Side-chain replacements in a minibinder against a chemotaxis methylesterase

The target is a chemotaxis response regulator protein-glutamate methylesterase from Burkholderiales, possibly a single domain of the full protein. All structures and binding changes here come from computer prediction, not from laboratory measurement.

Target sequence: MGFRAYIVEDSVTIRDNLKEALKELADVEALGEADTEQEGKDWLLSHAEQWDIAIVDLFLREGSGLNVLEACRRRRPQQKMVVLSNHATREIRWRCAQLGADAVFDKSTEIDALMTWCRREQQRRATAGGVTEPGGAGARSGLH

Starting binder, 69 residues in three helices: PPSDEELRRIMPEAARRVKRRMRRRGLPLDEDSPRARAALKIALIMVISADDPEAAADEGVDFVVEALQ

The predicted pose of the binder on its target:
């Protein structure tokens, strides 16, 4: 079972190409998309049990992707917030991390890294349920 | 940042830049494969998102080569 994504991006051109690439190269199915901050926040918060990854553009014609990140800062550990932005400078990456982003990717140079990242997160979830970081034999029992 | 209309307008040239480079490298252009089409979509996003479309087309084709191997 592949990842279920929601895309917050107001470019139809980028959204359409990204959705196909996610499906074919990363086994990620887009559940839907939003082209505004408010629509993105509303959907992600009201569908918390349904999505595994939110892919968020910071520069929206209406609103800001930074506000979407902030709104979803408190979420389930398995829910990932990823930024995909035209100008992912060091300052932007720091700002997104402070708002709880799990990763930041540049649209012009790092979309292949986004695909690899998605596959790795799926693998982590499939092999360990994403919670085996304590690394001891006791973790296998779930008694702690 | 370019509007969606501007991105759509430049998409045909982005596609030509990528496909020309694929042809020069002897890569197959019969893209019935879903994987090949998806890799091309990535390269197109990179080109239309870049400040330097020529450099991005080179990087995009490098990605296509990797994806087809």

The site on the target takes in a helical stretch from V12 to L25, helical residues I111, D112 and M115, and nearby loops bearing S11, K107, S108 and T109. It mixes hydrophobic side chains with polar and acidic ones. Every replacement is made in the binder, starting from the best design so far, called the incumbent.

Design 1. The replacements are M to V at position 11 and S to A at position 49. M11, in helix 1, grazes target T13 and N17, while S49, in helix 2, rests against target K107 and S108. The pair is predicted to weaken binding greatly and is dropped. No reliable complex emerges. Losing the serine hydroxyl beside a polar loop could matter, as could putting a short, branched valine in helix 1.

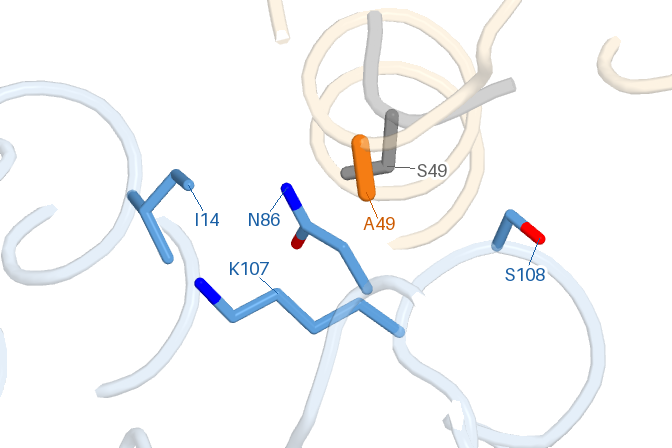
S to A at position 49 near target I14, N86, K107 and S108, with the old side chain gray, the new one orange and target residues blue. Each close-up shows one of several predicted models, with close polar atoms joined by dashes; the text goes by what most predictions agree on, which may be fewer bonds.

Design 2. D becomes T at position 4, in helix 1. The aspartate lies against target S11 and V12 and hydrogen-bonds to S11, T13 and the backbone of V12 and T13. Predicted binding weakens, so D4 stays. The model cannot place this binder with confidence. A carboxylate is well suited to accepting bonds from hydroxyls and backbone amides at the start of a helix, and neutral threonine probably cannot do the same job.

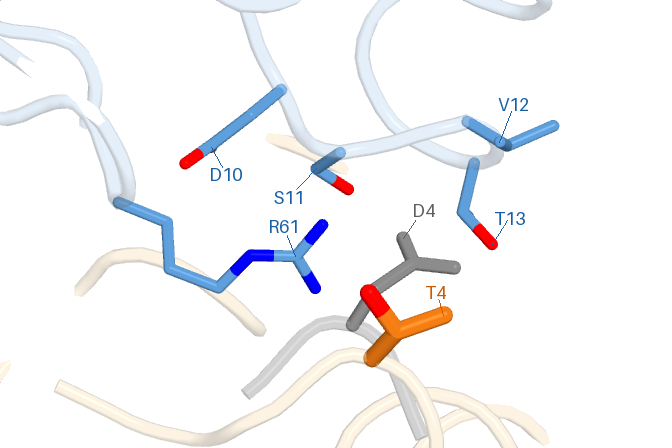
D to T at position 4, with target D10, S11, V12, T13 and R61.

Design 3. This design combines M to A at position 46 with A to L at position 50. M46 leans on target S108, which A50, in the loop after helix 2, only brushes. Binding is predicted to weaken sharply, and neither is kept. The binding mode becomes uncertain. Alanine may leave a gap against the target loop, or leucine may crowd it.

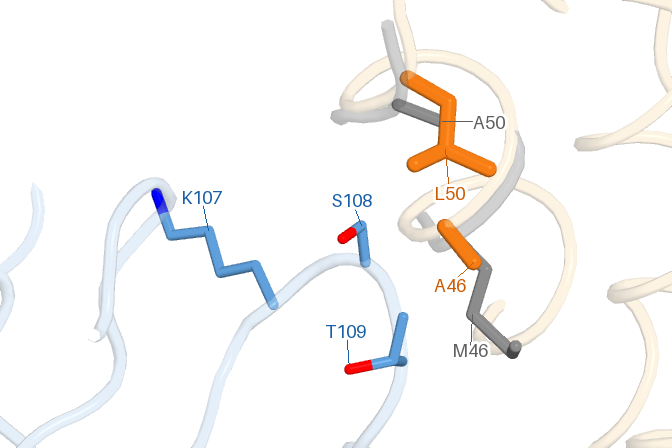
M to A at position 46 and A to L at position 50, with target K107, S108 and T109.

Design 4. A changes to R at position 38, and S to D at position 49. A38 sits against target E24 and L25, and S49 against target K107 and S108. The prediction is for much weaker binding, and the incumbent stands. No dependable arrangement is found. Although each new charge has an opposite charge nearby on the target, arginine may be too large for its place, or aspartate too costly to shield from water.

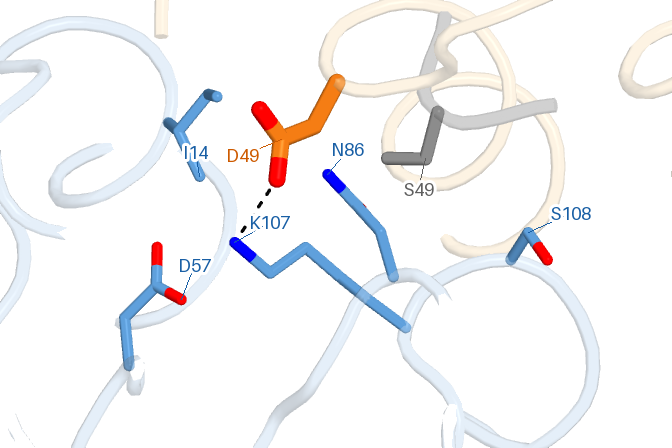
S to D at position 49, with target I14, D57, N86, K107 and S108.

Design 5. Next come M to G at position 46 and S to M at position 49, where the old residues both meet target S108 and S49 also meets target K107. Together they are predicted to weaken binding severely and are discarded. The docking is too uncertain to interpret. Glycine removes a contacting side chain and may loosen helix 2, while methionine may not fit the space serine occupies.

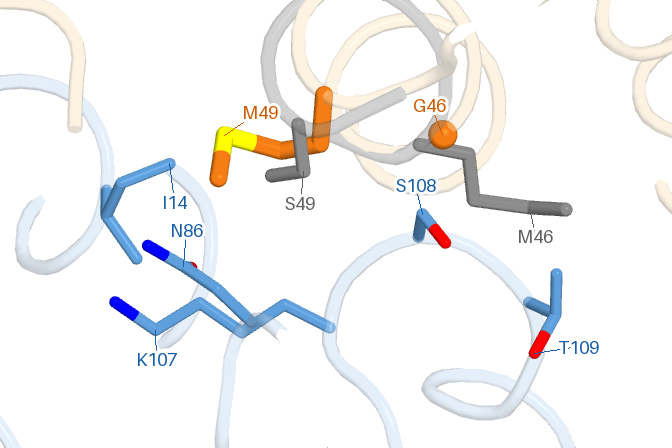
S to M at position 49 and M to G at position 46, with target I14, N86, K107, S108 and T109.

Design 6. The replacements are P to M at position 1 and I to Y at position 48. P1 has no consistent target contact, and I48 lightly touches target T13 and I14. Predicted binding falls steeply, leaving the incumbent unchanged. There is no trustworthy complex to inspect. A bulky tyrosine wedged against the target helix is a plausible cause, though the terminal change is not tested separately.

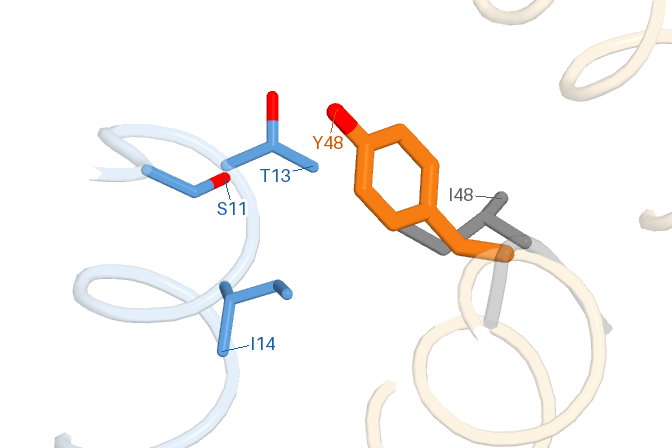
I to Y at position 48, with target S11, T13 and I14.

Design 7. K becomes L at position 41, and A becomes G at position 50. K41 hydrogen-bonds to target N17 and lies along both N17 and E20, while A50 skims target S108. The combination is predicted to weaken binding greatly and is set aside. The binder has no well-defined placement. Leucine cannot make the lysine's polar bond, and glycine may make the end of helix 2 too flexible; this design cannot distinguish the two.

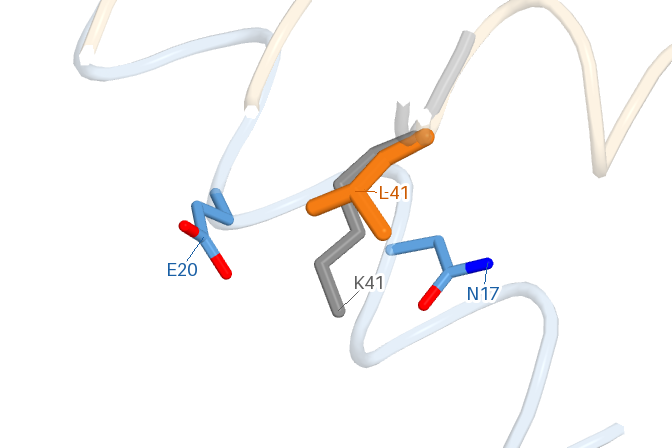
K to L at position 41, with target N17 and E20.

Design 8. The single replacement is L to I at position 7, where leucine in helix 1 contacts target I14. It is predicted to strengthen binding, and this design becomes the incumbent. I7 meets both T13 and I14 of the target. Elsewhere, binder M46 gains contact with target T109, and binder K41 loses its hydrogen bond to target N17. Isoleucine branches closer to the backbone, which probably fits this surface better at the same size and hydrophobicity.

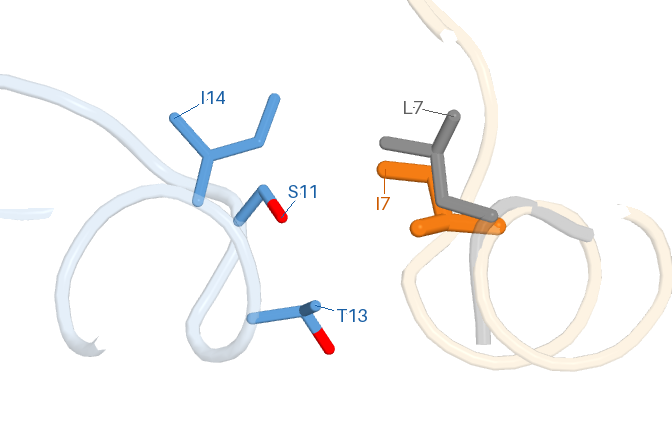
L to I at position 7, with target S11, T13 and I14.

Design 9. This design pairs I to L at position 42 with A to R at position 55. I42 nestles among target A21, I111 and M115, whereas A55, in helix 3, has no regular target contact. Predicted binding strengthens, and both are carried forward. L42 keeps the hydrophobic partners and also reaches target L25, while R55 makes no lasting contact. Binder D4 gains hydrogen bonding to target T13, and binder M46 leaves target T109. Better filling of the hydrophobic patch is the likelier explanation, but R55 could contribute indirectly.

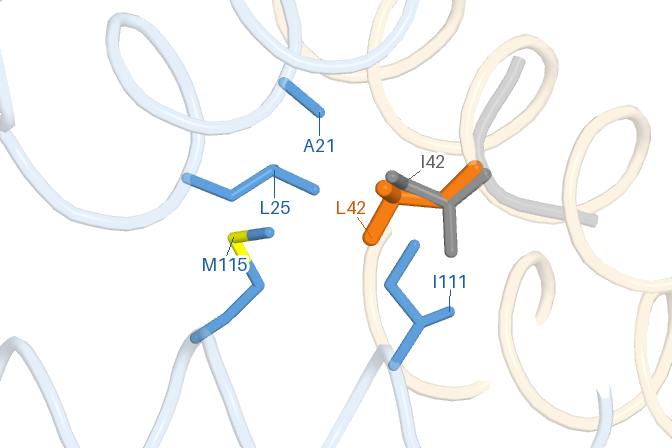
I to L at position 42, with target A21, L25, I111 and M115.

Design 10. S changes to W at position 3, and K to T at position 41. S3, in the opening loop, grazes target R61. K41 lies along target N17 and E20 and in this incumbent forms a salt bridge with E20. Binding is predicted to weaken greatly, so both are rejected. W3 spreads over target D10, S11 and R61, but T41 retains only target N17. Binder R37 also loses its salt bridge to target E20, and binder A38 its contact there. The added tryptophan surface seemingly cannot offset this retreat from E20, though either replacement could be responsible.

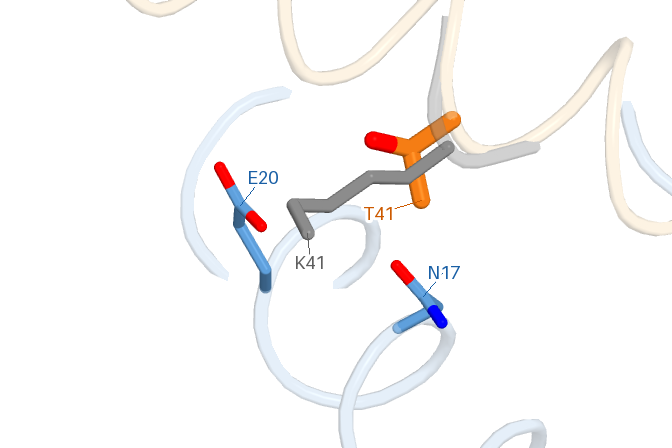
K to T at position 41, with target N17 and E20.

Design 11. The replacements are L to V at position 44 and A to R at position 50. The old residues make only glancing contacts, L44 with target N17 and A50 with target S108. Much weaker binding is predicted, and the incumbent remains. The model settles on no credible complex. Valine may destabilize helix 2, or arginine may be too large beside the target loop.

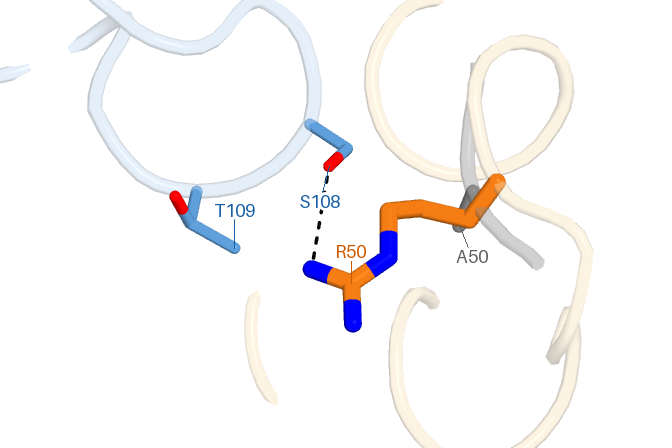
A to R at position 50, with target S108 and T109.

Design 12. R becomes Q at position 8, where the arginine just reaches target T13. Predicted binding is essentially unchanged, and R8 is retained. Glutamine makes the same faint contact, suggesting that the positive charge adds little at this edge of the interface.

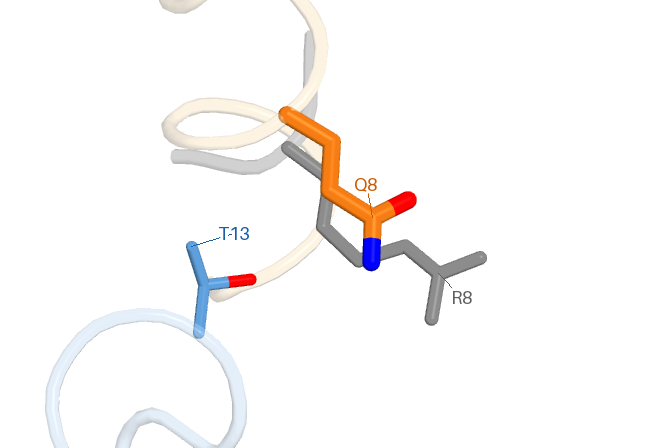
R to Q at position 8, with target T13.

Design 13. Here L to K at position 42 accompanies A to G at position 50. L42 sits among target A21, L25, I111 and M115, and A50 brushes target S108. The pair is predicted to weaken binding drastically and is not adopted. No convincing complex forms in the model. Burying a charge in a hydrophobic patch is probably costly, but G50 also appears in design 7 and may share the blame.

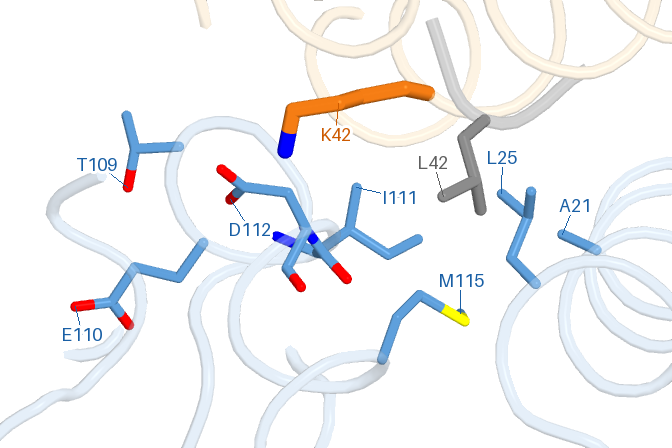
L to K at position 42, overlaid on the incumbent's pose, with target A21, L25, I111, D112 and M115.

Design 14. D changes to E at position 4, and A to G at position 38. D4 hydrogen-bonds to target S11, T13 and the backbone of V12 and T13, while A38 rests on target E20, E24 and L25. These replacements are predicted to strengthen binding, and both enter the incumbent. E4 preserves the hydrogen bonds, and G38 only skims target E20, A21, E24 and L25. The contacts do not explain the gain. A longer carboxylate arm may ease the geometry, or glycine may let the helices settle together.

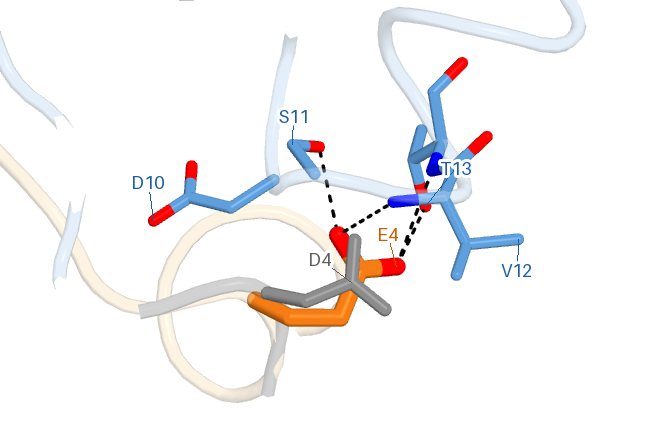
D to E at position 4, with target D10, S11, V12 and T13.

Design 15. The replacements are E to D at position 4 and I to L at position 45. E4 holds the hydrogen bonds around target S11 to T13, and I45 contacts target N17, L18 and I111. Predicted binding weakens greatly, so E4 and I45 stay. D4 keeps the hydrogen bonds but fits less closely against target S11. L45 adds target I14, and binder M46 regains target T109, yet binder L42 loses target A21 and binder I48 loses target I14. Since earlier incumbents carry D4, suspicion falls on leucine displacing its neighbours, although the reversal may contribute.

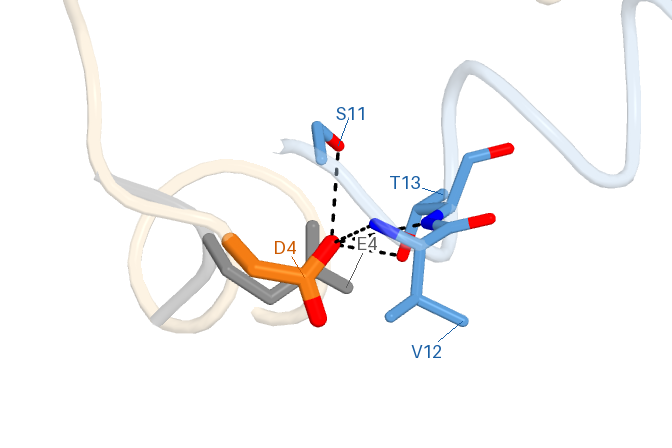
E to D at position 4, with target S11, V12 and T13.

Design 16. R becomes K at position 35, where the arginine in helix 2 lies against target L25. Predicted binding holds about level, and the incumbent keeps R35. Lysine touches target E24 and L25 only lightly, so close contact from this position appears dispensable.

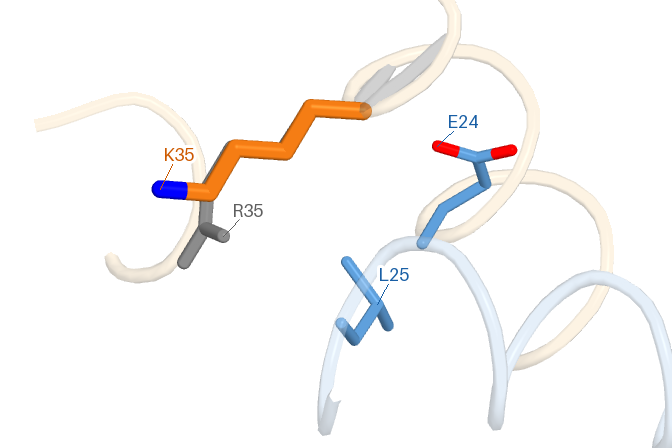
R to K at position 35, with target E24 and L25.

Design 17. The replacement is K to L at position 41, where lysine contacts target N17 and E20 and forms a salt bridge with the latter. The predicted effect on binding is negligible, and K41 stays. Leucine gives up the salt bridge but still covers both target residues, so nonpolar reach may matter more than charge. This points toward G50 as the problem in design 7, though the incumbent has changed since then.

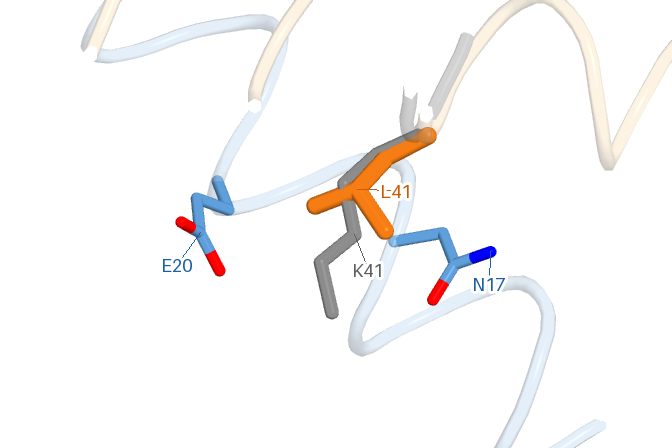
K to L at position 41, with target N17 and E20.

The best design overall is design 14, which carries E4, I7, G38, L42 and R55. It is predicted to bind far more strongly than the starting binder, and its interface is modelled with confidence.

Final sequence: PPSEEEIRRIMPEAARRVKRRMRRRGLPLDEDSPRARGALKLALIMVISADDPERAADEGVDFVVEALQ

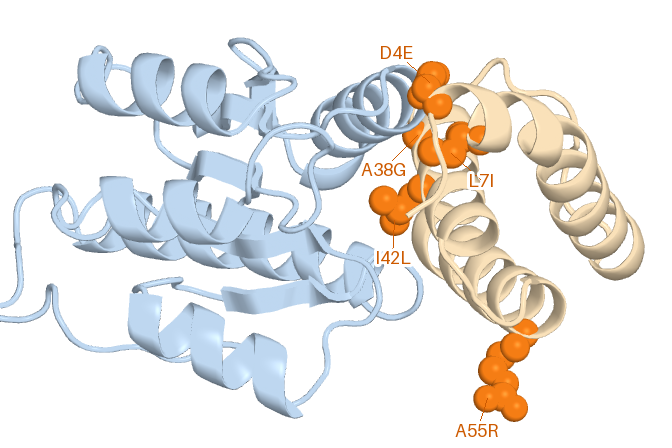
The final complex, with the target pale blue, the binder pale orange and side chains that differ from the start as orange spheres.

Against this target, the predictions favor a polar anchor on helix 1 and a closely fitted hydrophobic face on helix 2. Binder position 4 needs a carboxylate for the hydroxyls and backbone amides of target S11 to T13, and position 7 does better with isoleucine than leucine against target T13 and I14. The favored hydrophobic face has L42 on target A21, I111 and M115, I45 on target N17, L18 and I111, and I48 on target I14. Binder M46 and S49 cover the loop around target S108, and F63 meets target L25 and D112. Near target E20, binder R37 supplies a salt bridge, while position 41 accepts lysine or leucine. Positions 8 and 35 tolerate the conservative changes tried.

The predictions argue against threonine at position 4. They also counsel caution over a charge at 42, leucine at 45, threonine at 41, bulk at 38 or 48, a shortened side chain at 46, and any change to S49 or A50, though each of these is tested only alongside another replacement.